# Designing an antibody Fv against phosphoribosyl-ATP pyrophosphatase

The target is phosphoribosyl-ATP pyrophosphatase from Actinomycetota: MTFEELYNLLEQKKLANPDESNSAMYLALGSSAIGKKVLEEAAESWMAAEFESKENTCAEIAQLLYWTALLAVSANISLEELQNEL

The starting Fv, with each chain numbered sequentially, is: VH: QVQLVQSGAEVKKPGASVKVSCRASGYSITDNILSWVRQAPGQGLEWMGWIYAESGKTDYSQKLQGRVTMTTDTSTNTVYMELRTLQSDDTAVYYCARDDSIAEVLSGLRGRGVWGQGTTVTVSS VL: DVVMTQSPLSLPVTLGQPASISCRSSQSLVEGFGIRDLNWFQQGPGQSPRRLIYKASRRASGVPDRFSGSGSGTDFTLKISRVEAEDVGVYYCMQTLKMPRTFGGGTKVEIK

Every structure described here, and every judgment about binding, is predicted by computation rather than measured.

## Round 1: heavy I33L and K57R

Heavy I33L and K57R together leave predicted binding about the same. Heavy L33 rests against target L29, which the isoleucine only grazes, while the arginine keeps the lysine's contact with that same leucine. Both mutations preserve the character of the side chain, which may be why little changes. The starting Fv remains the working design.

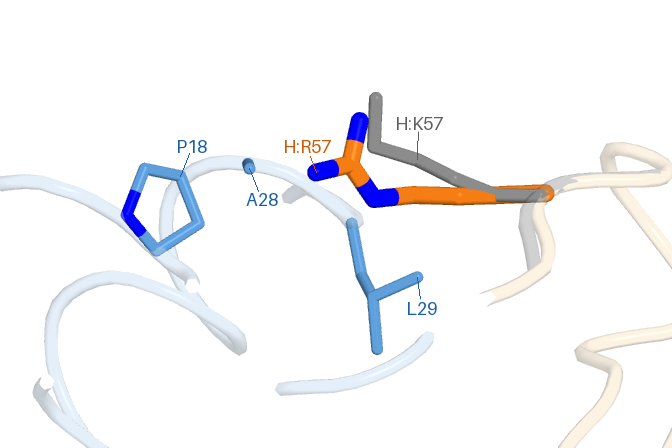
Heavy K57R near target P18, A28 and L29, with the old side chain in gray, the new one in orange and target residues in blue. These views use one predicted model apiece and draw its polar contacts as dashes; the text counts only contacts that most of the models share.

## Round 2: light I35M

Light I35M scores about level with the working design and is not kept. In CDR-L1, the isoleucine has no consistent partner, whereas methionine reaches the ring of target Y66. Neighboring light R36 loses its contact with target Q63, so one contact may simply be traded for another.

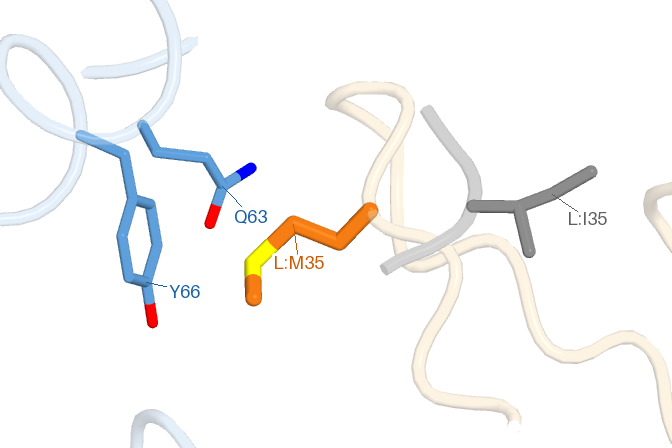
Light I35M beside target Q63 and Y66.

## Round 3: heavy R110E and light R58H

Predicted binding is weaker with heavy R110E and light R58H, and both are dropped. Heavy R110 forms salt bridges with target E44 and E52, and light R58 with target E52 and E60. The new glutamate finds no partner, while the histidine packs against and hydrogen-bonds to target E60. Replacing two positive charges with one negative and one largely neutral residue plausibly suits this acidic surface poorly.

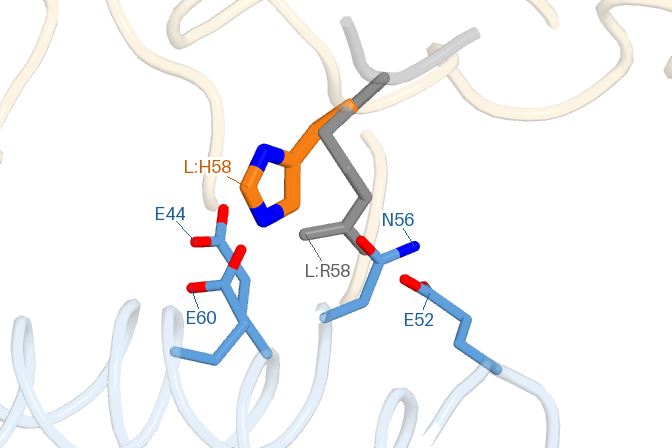
Light R58H with target E44, E52, N56 and E60.

## Round 4: heavy V105I and light K98R

Heavy V105I with light K98R is computed to be roughly neutral, so neither is adopted. The isoleucine adds target E40 to the valine's contacts with A43 and E44. The arginine hydrogen-bonds to the backbone of target E20, a residue the lysine scarcely reaches. However, heavy D100 now lies near target E44, and repulsion between the two acids may offset these additions.

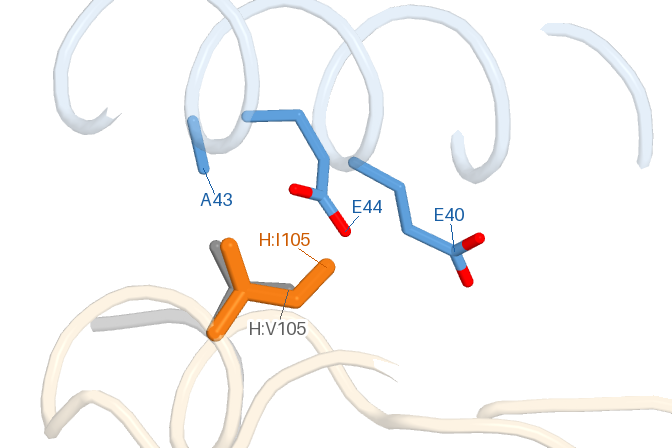
Heavy V105I against target E40, A43 and E44.

## Round 5: heavy Y52W and D59Q, light Y54T

Combining heavy Y52W and D59Q with light Y54T makes no clear difference to predicted binding, and the working design stands. Tryptophan preserves the tyrosine's packing against target L29 and A33 but loses its hydrogen bonds to S32 and K36. Glutamine removes a negative charge close to target D19, and threonine gives up a marginal contact with target E44. Lost hydrogen bonds and relieved repulsion could be canceling out.

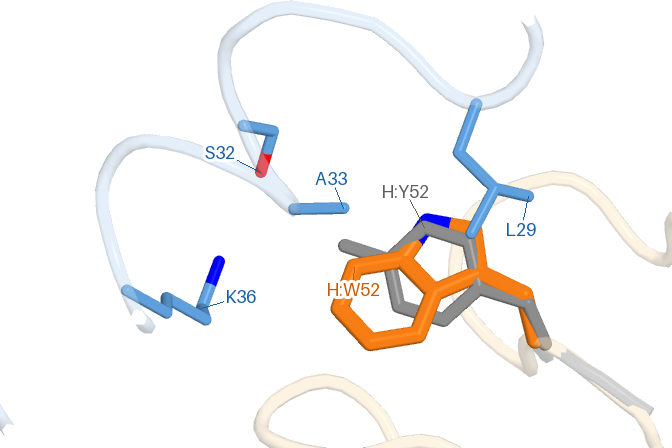
Heavy Y52W among target L29, S32, A33 and K36.

## Round 6: heavy I102L and light L97Y

With heavy I102L and light L97Y, the Fv is predicted to bind more tightly, and both mutations enter the working design. In CDR-H3, leucine retains the isoleucine's contact with target L39 but not A43. In CDR-L3, the backbone hydrogen bond to target N22 persists with either side chain. These contacts do not explain the gain, and neither mutation can be credited alone.

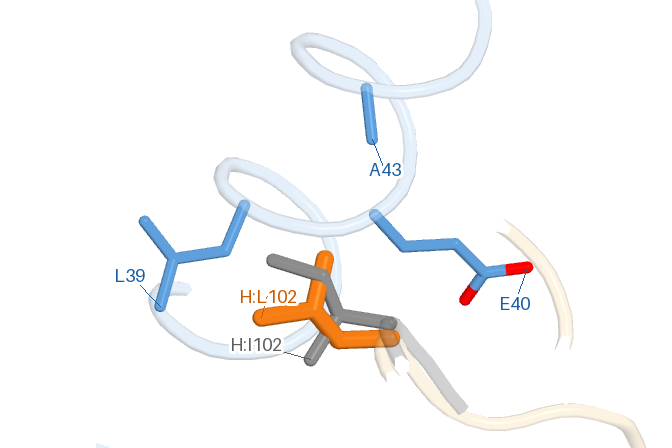
Heavy I102L near target L39, E40 and A43.

## Round 7: light M99K

Light M99K is expected to hurt and is discarded. Methionine lies against target D19 and M25, and its backbone hydrogen-bonds to that of D19. Lysine gains a salt bridge with target D19 but loses both the backbone bond and the M25 contact, while light E31 loses its salt bridge to target K13. The new charge pair apparently cannot repay those losses.

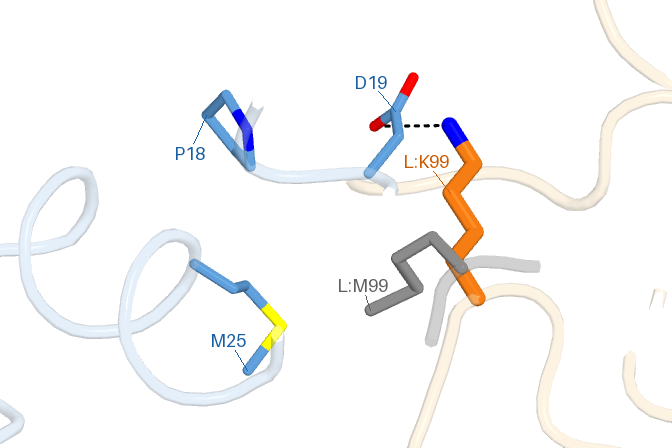
Light M99K with target P18, D19 and M25.

## Round 8: light D37L

Light D37L scores above the working design and is carried forward. The aspartate only brushes target N22, whereas leucine packs against it. Nearby in CDR-L1, light E31 gains a hydrogen bond to the backbone of target S23 and a contact with Y66, and light F33 reaches target T2. A carboxylate is costly to shield from water, so replacing it may let the loop settle closer.

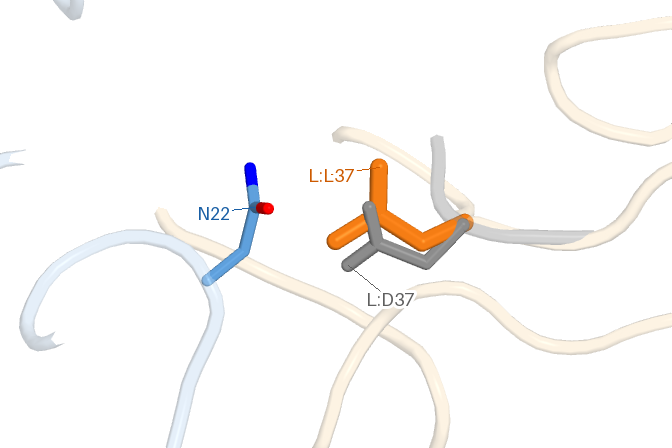
Light D37L next to target N22.

## Round 9: heavy D31P, light I35W and Y54N

Predicted binding is much weaker with heavy D31P plus light I35W and Y54N, and none is kept. Proline packs against target K36, which the aspartate hardly reaches, but heavy T30 loses its backbone hydrogen bond to that lysine. Tryptophan adds target A62 to the Q63 and Y66 contacts that light I35 now makes, while light E31 comes away from target Y66. Asparagine loses the tyrosine's faint contact with target E44. Backbone strain or crowding could be responsible.

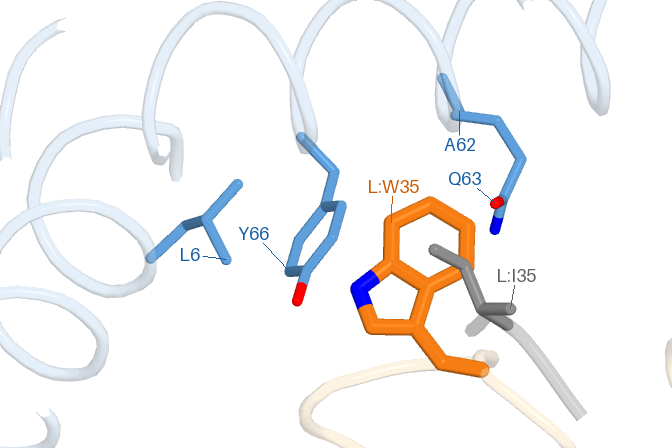
Light I35W among target L6, A62, Q63 and Y66.

## Round 10: heavy Y52E and D59G, light E31S

Heavy Y52E and D59G with light E31S score far below the working design and are rejected. Heavy E52 keeps only target L29, losing the tyrosine's packing against A33 and all its hydrogen bonds. Light S31 retains none of the glutamate's links to target K13, S23 and Y66. Glycine removes the like charge near target D19, but stripping two well-connected side chains probably outweighs any relief.

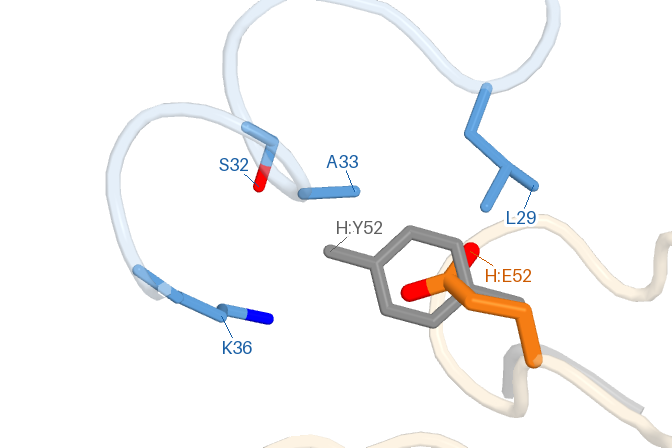
Heavy Y52E with target L29, S32, A33 and K36.

## Round 11: heavy G56D, light I35M and K98S

Heavy G56D with light I35M and K98S is computed to be favorable, and all three join the working design. Heavy position 56 has no consistent target partner before or after. Methionine meets target Q63 and Y66 as isoleucine does, and serine gives up the lysine's packing against target E20.

Elsewhere, light E31 and R101 gain hydrogen bonds to target N22, and heavy I33 packs against target L29, so the benefit may be indirect. Light I35M alone is neutral in the earlier background of round 2, and no single mutation can claim this gain.

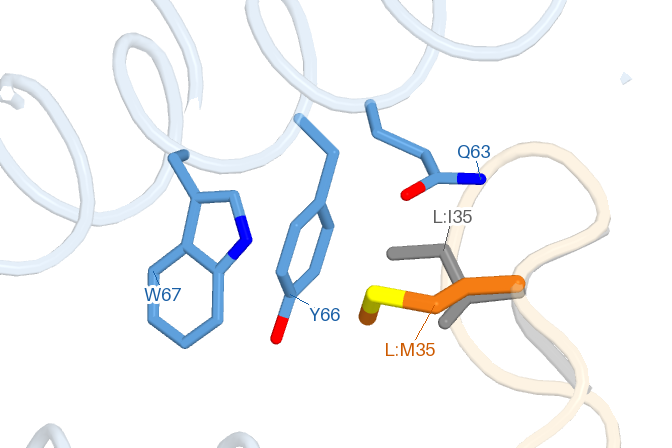
Light I35M beside target Q63, Y66 and W67.

## Round 12: light G32P

The light G32P variant is predicted to bind more weakly, so glycine stays. Proline packs against target M1, L6, L9 and Y66, a surface that glycine only skims. Yet light E31 loses target Y66, light F33 loses target F3, and light Y97 loses a hydrogen bond to target K13. The added bulk or restricted backbone may shift residues that are already well placed.

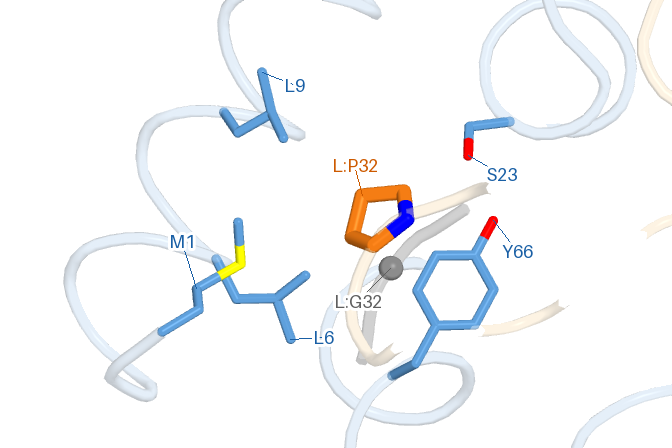
Light G32P among target M1, L6, L9, S23 and Y66.

## Round 13: heavy R110T

Heavy R110T leaves predicted binding essentially unchanged and is not adopted. Threonine gives up the salt bridges to target E44 and E52, but light K55 forms a new one with target E44, perhaps compensating. The arginine therefore looks replaceable, and losing its bridges probably does not by itself explain round 3.

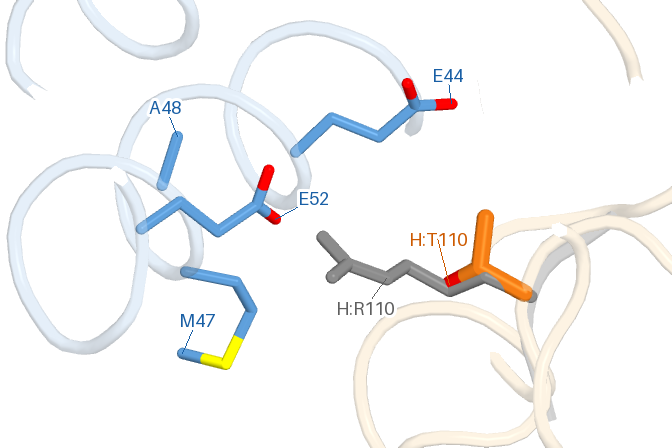
Heavy R110T near target E44, M47, A48 and E52.

## Round 14: heavy Y52A, light G32L and S98N

Heavy Y52A with light G32L and S98N is computed to be strongly unfavorable, and the set is dropped. Leucine packs against target L6, L9 and L10, and asparagine against target E20, where the smaller residues make little or no contact. Alanine reduces the tyrosine's whole network to a glancing touch on target L29. Losing that ring is a plausible cause, though light position 32 may also tolerate bulk poorly.

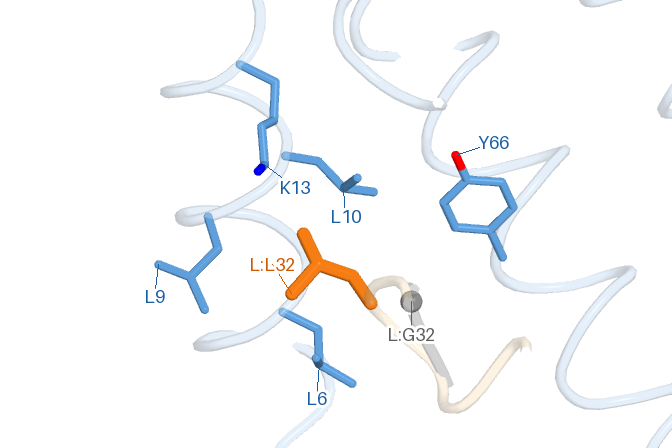
Light G32L with target L6, L9, L10, K13 and Y66.

## Round 15: heavy D59G and R110E, light F33W

Together, heavy D59G and R110E and light F33W score below the working design, which stays as it is. Tryptophan covers the same target residues as phenylalanine and adds a hydrogen bond to the backbone of target M1. Glycine again removes the charge near target D19. Glutamate forfeits the arginine's salt bridges, and heavy L106 loses target A43. Since threonine is tolerated at heavy 110, negative charge there is a suspect, although no round isolates it.

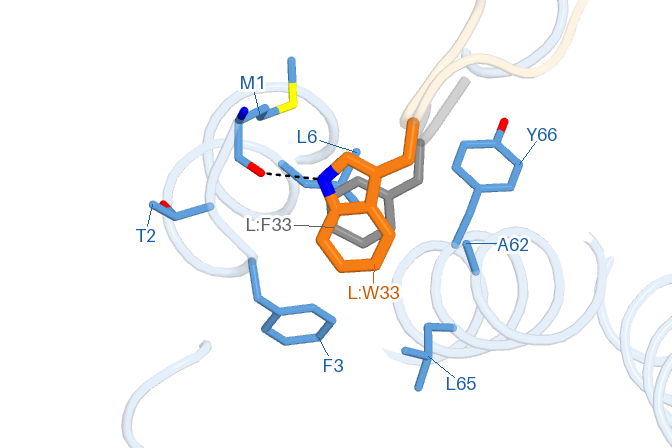
Light F33W among target M1, T2, F3, L6, A62, L65 and Y66.

## Round 16: heavy D31Q

Heavy D31Q is expected neither to help nor to hurt, and it is left out. Both side chains only graze target K36, which suggests that the aspartate's charge contributes little.

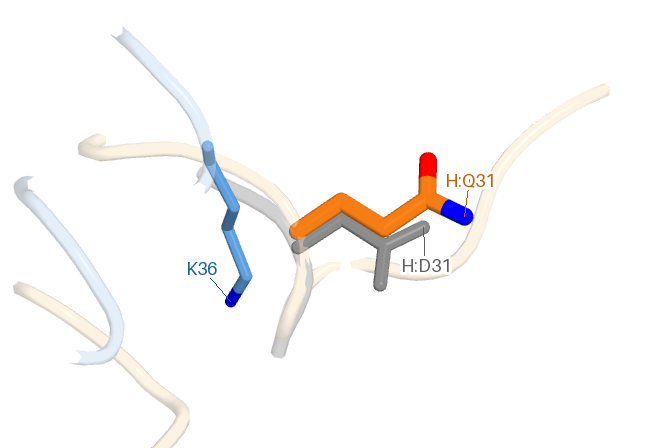
Heavy D31Q next to target K36.

## Round 17: heavy L102G and light M35P

Predicted binding is far weaker with heavy L102G and light M35P, and neither is kept. Glycine loses the leucine's packing against target L39, while proline, like methionine, touches target Q63 and Y66. Heavy Y52 and light E31 each lose a hydrogen bond to the target backbone. A hydrophobic gap, altered loop shapes or both could account for the result.

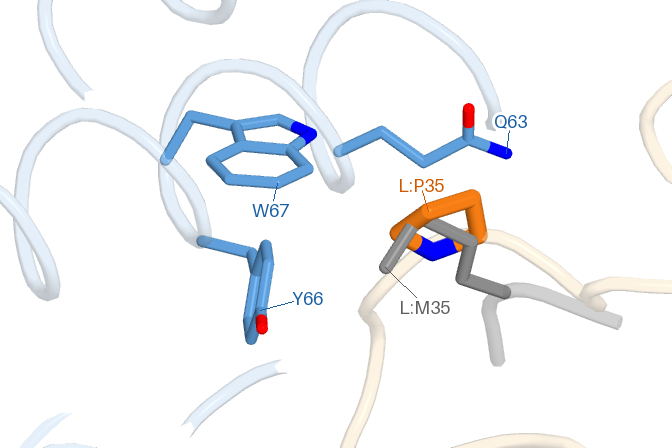
Light M35P beside target Q63, Y66 and W67.

## The final design and what the target wants

The best design is the one from round 11, predicted to bind far more tightly than the start, with a confidently modeled interface. It carries heavy G56D and I102L and light I35M, D37L, L97Y and K98S.

Its sequence is: VH: QVQLVQSGAEVKKPGASVKVSCRASGYSITDNILSWVRQAPGQGLEWMGWIYAESDKTDYSQKLQGRVTMTTDTSTNTVYMELRTLQSDDTAVYYCARDDSLAEVLSGLRGRGVWGQGTTVTVSS VL: DVVMTQSPLSLPVTLGQPASISCRSSQSLVEGFGMRLLNWFQQGPGQSPRRLIYKASRRASGVPDRFSGSGSGTDFTLKISRVEAEDVGVYYCMQTYSMPRTFGGGTKVEIK

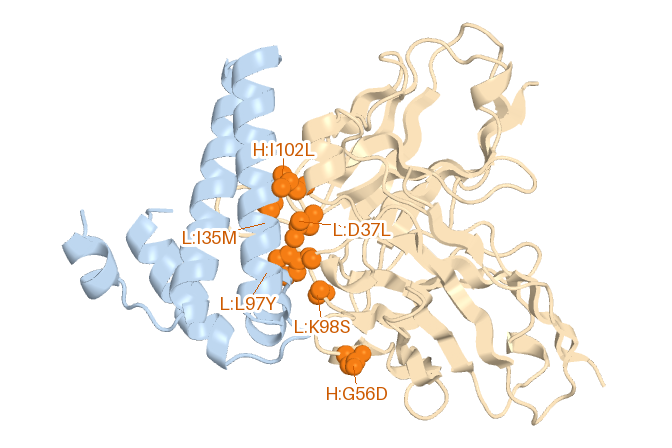
The final complex, with the target in pale blue, the binder in pale orange and side chains that differ from the start as orange spheres.

On the heavy chain, the predictions favor an aromatic ring at position 52 against target L29 and A33, with tyrosine adding hydrogen bonds to S32 and K36. Heavy W50, never varied, covers target M25 and L29. Aliphatic side chains at heavy 102, 105 and 106 suit the surface around target L39, A43 and W46.

On the light chain, they favor glutamate at 31 for target K13 and S23, glycine at 32, an aromatic residue at 33 against the target's N-terminus, and methionine or isoleucine at 35. Single mutations support leucine over aspartate at light 37 and methionine over lysine at light 99. Light Y97 hydrogen-bonds to target K13 and N22, while light K55 and R58 supply positive charge for target E41, E52 and E60.

The predictions argue against proline at light 32. With less certainty, because the mutations come in combinations, they also disfavor a nonaromatic residue at heavy 52, glycine at heavy 102, an acid at heavy 110, and proline or tryptophan at light 35. An added contact is not expected to help much if it displaces those its neighbors already make.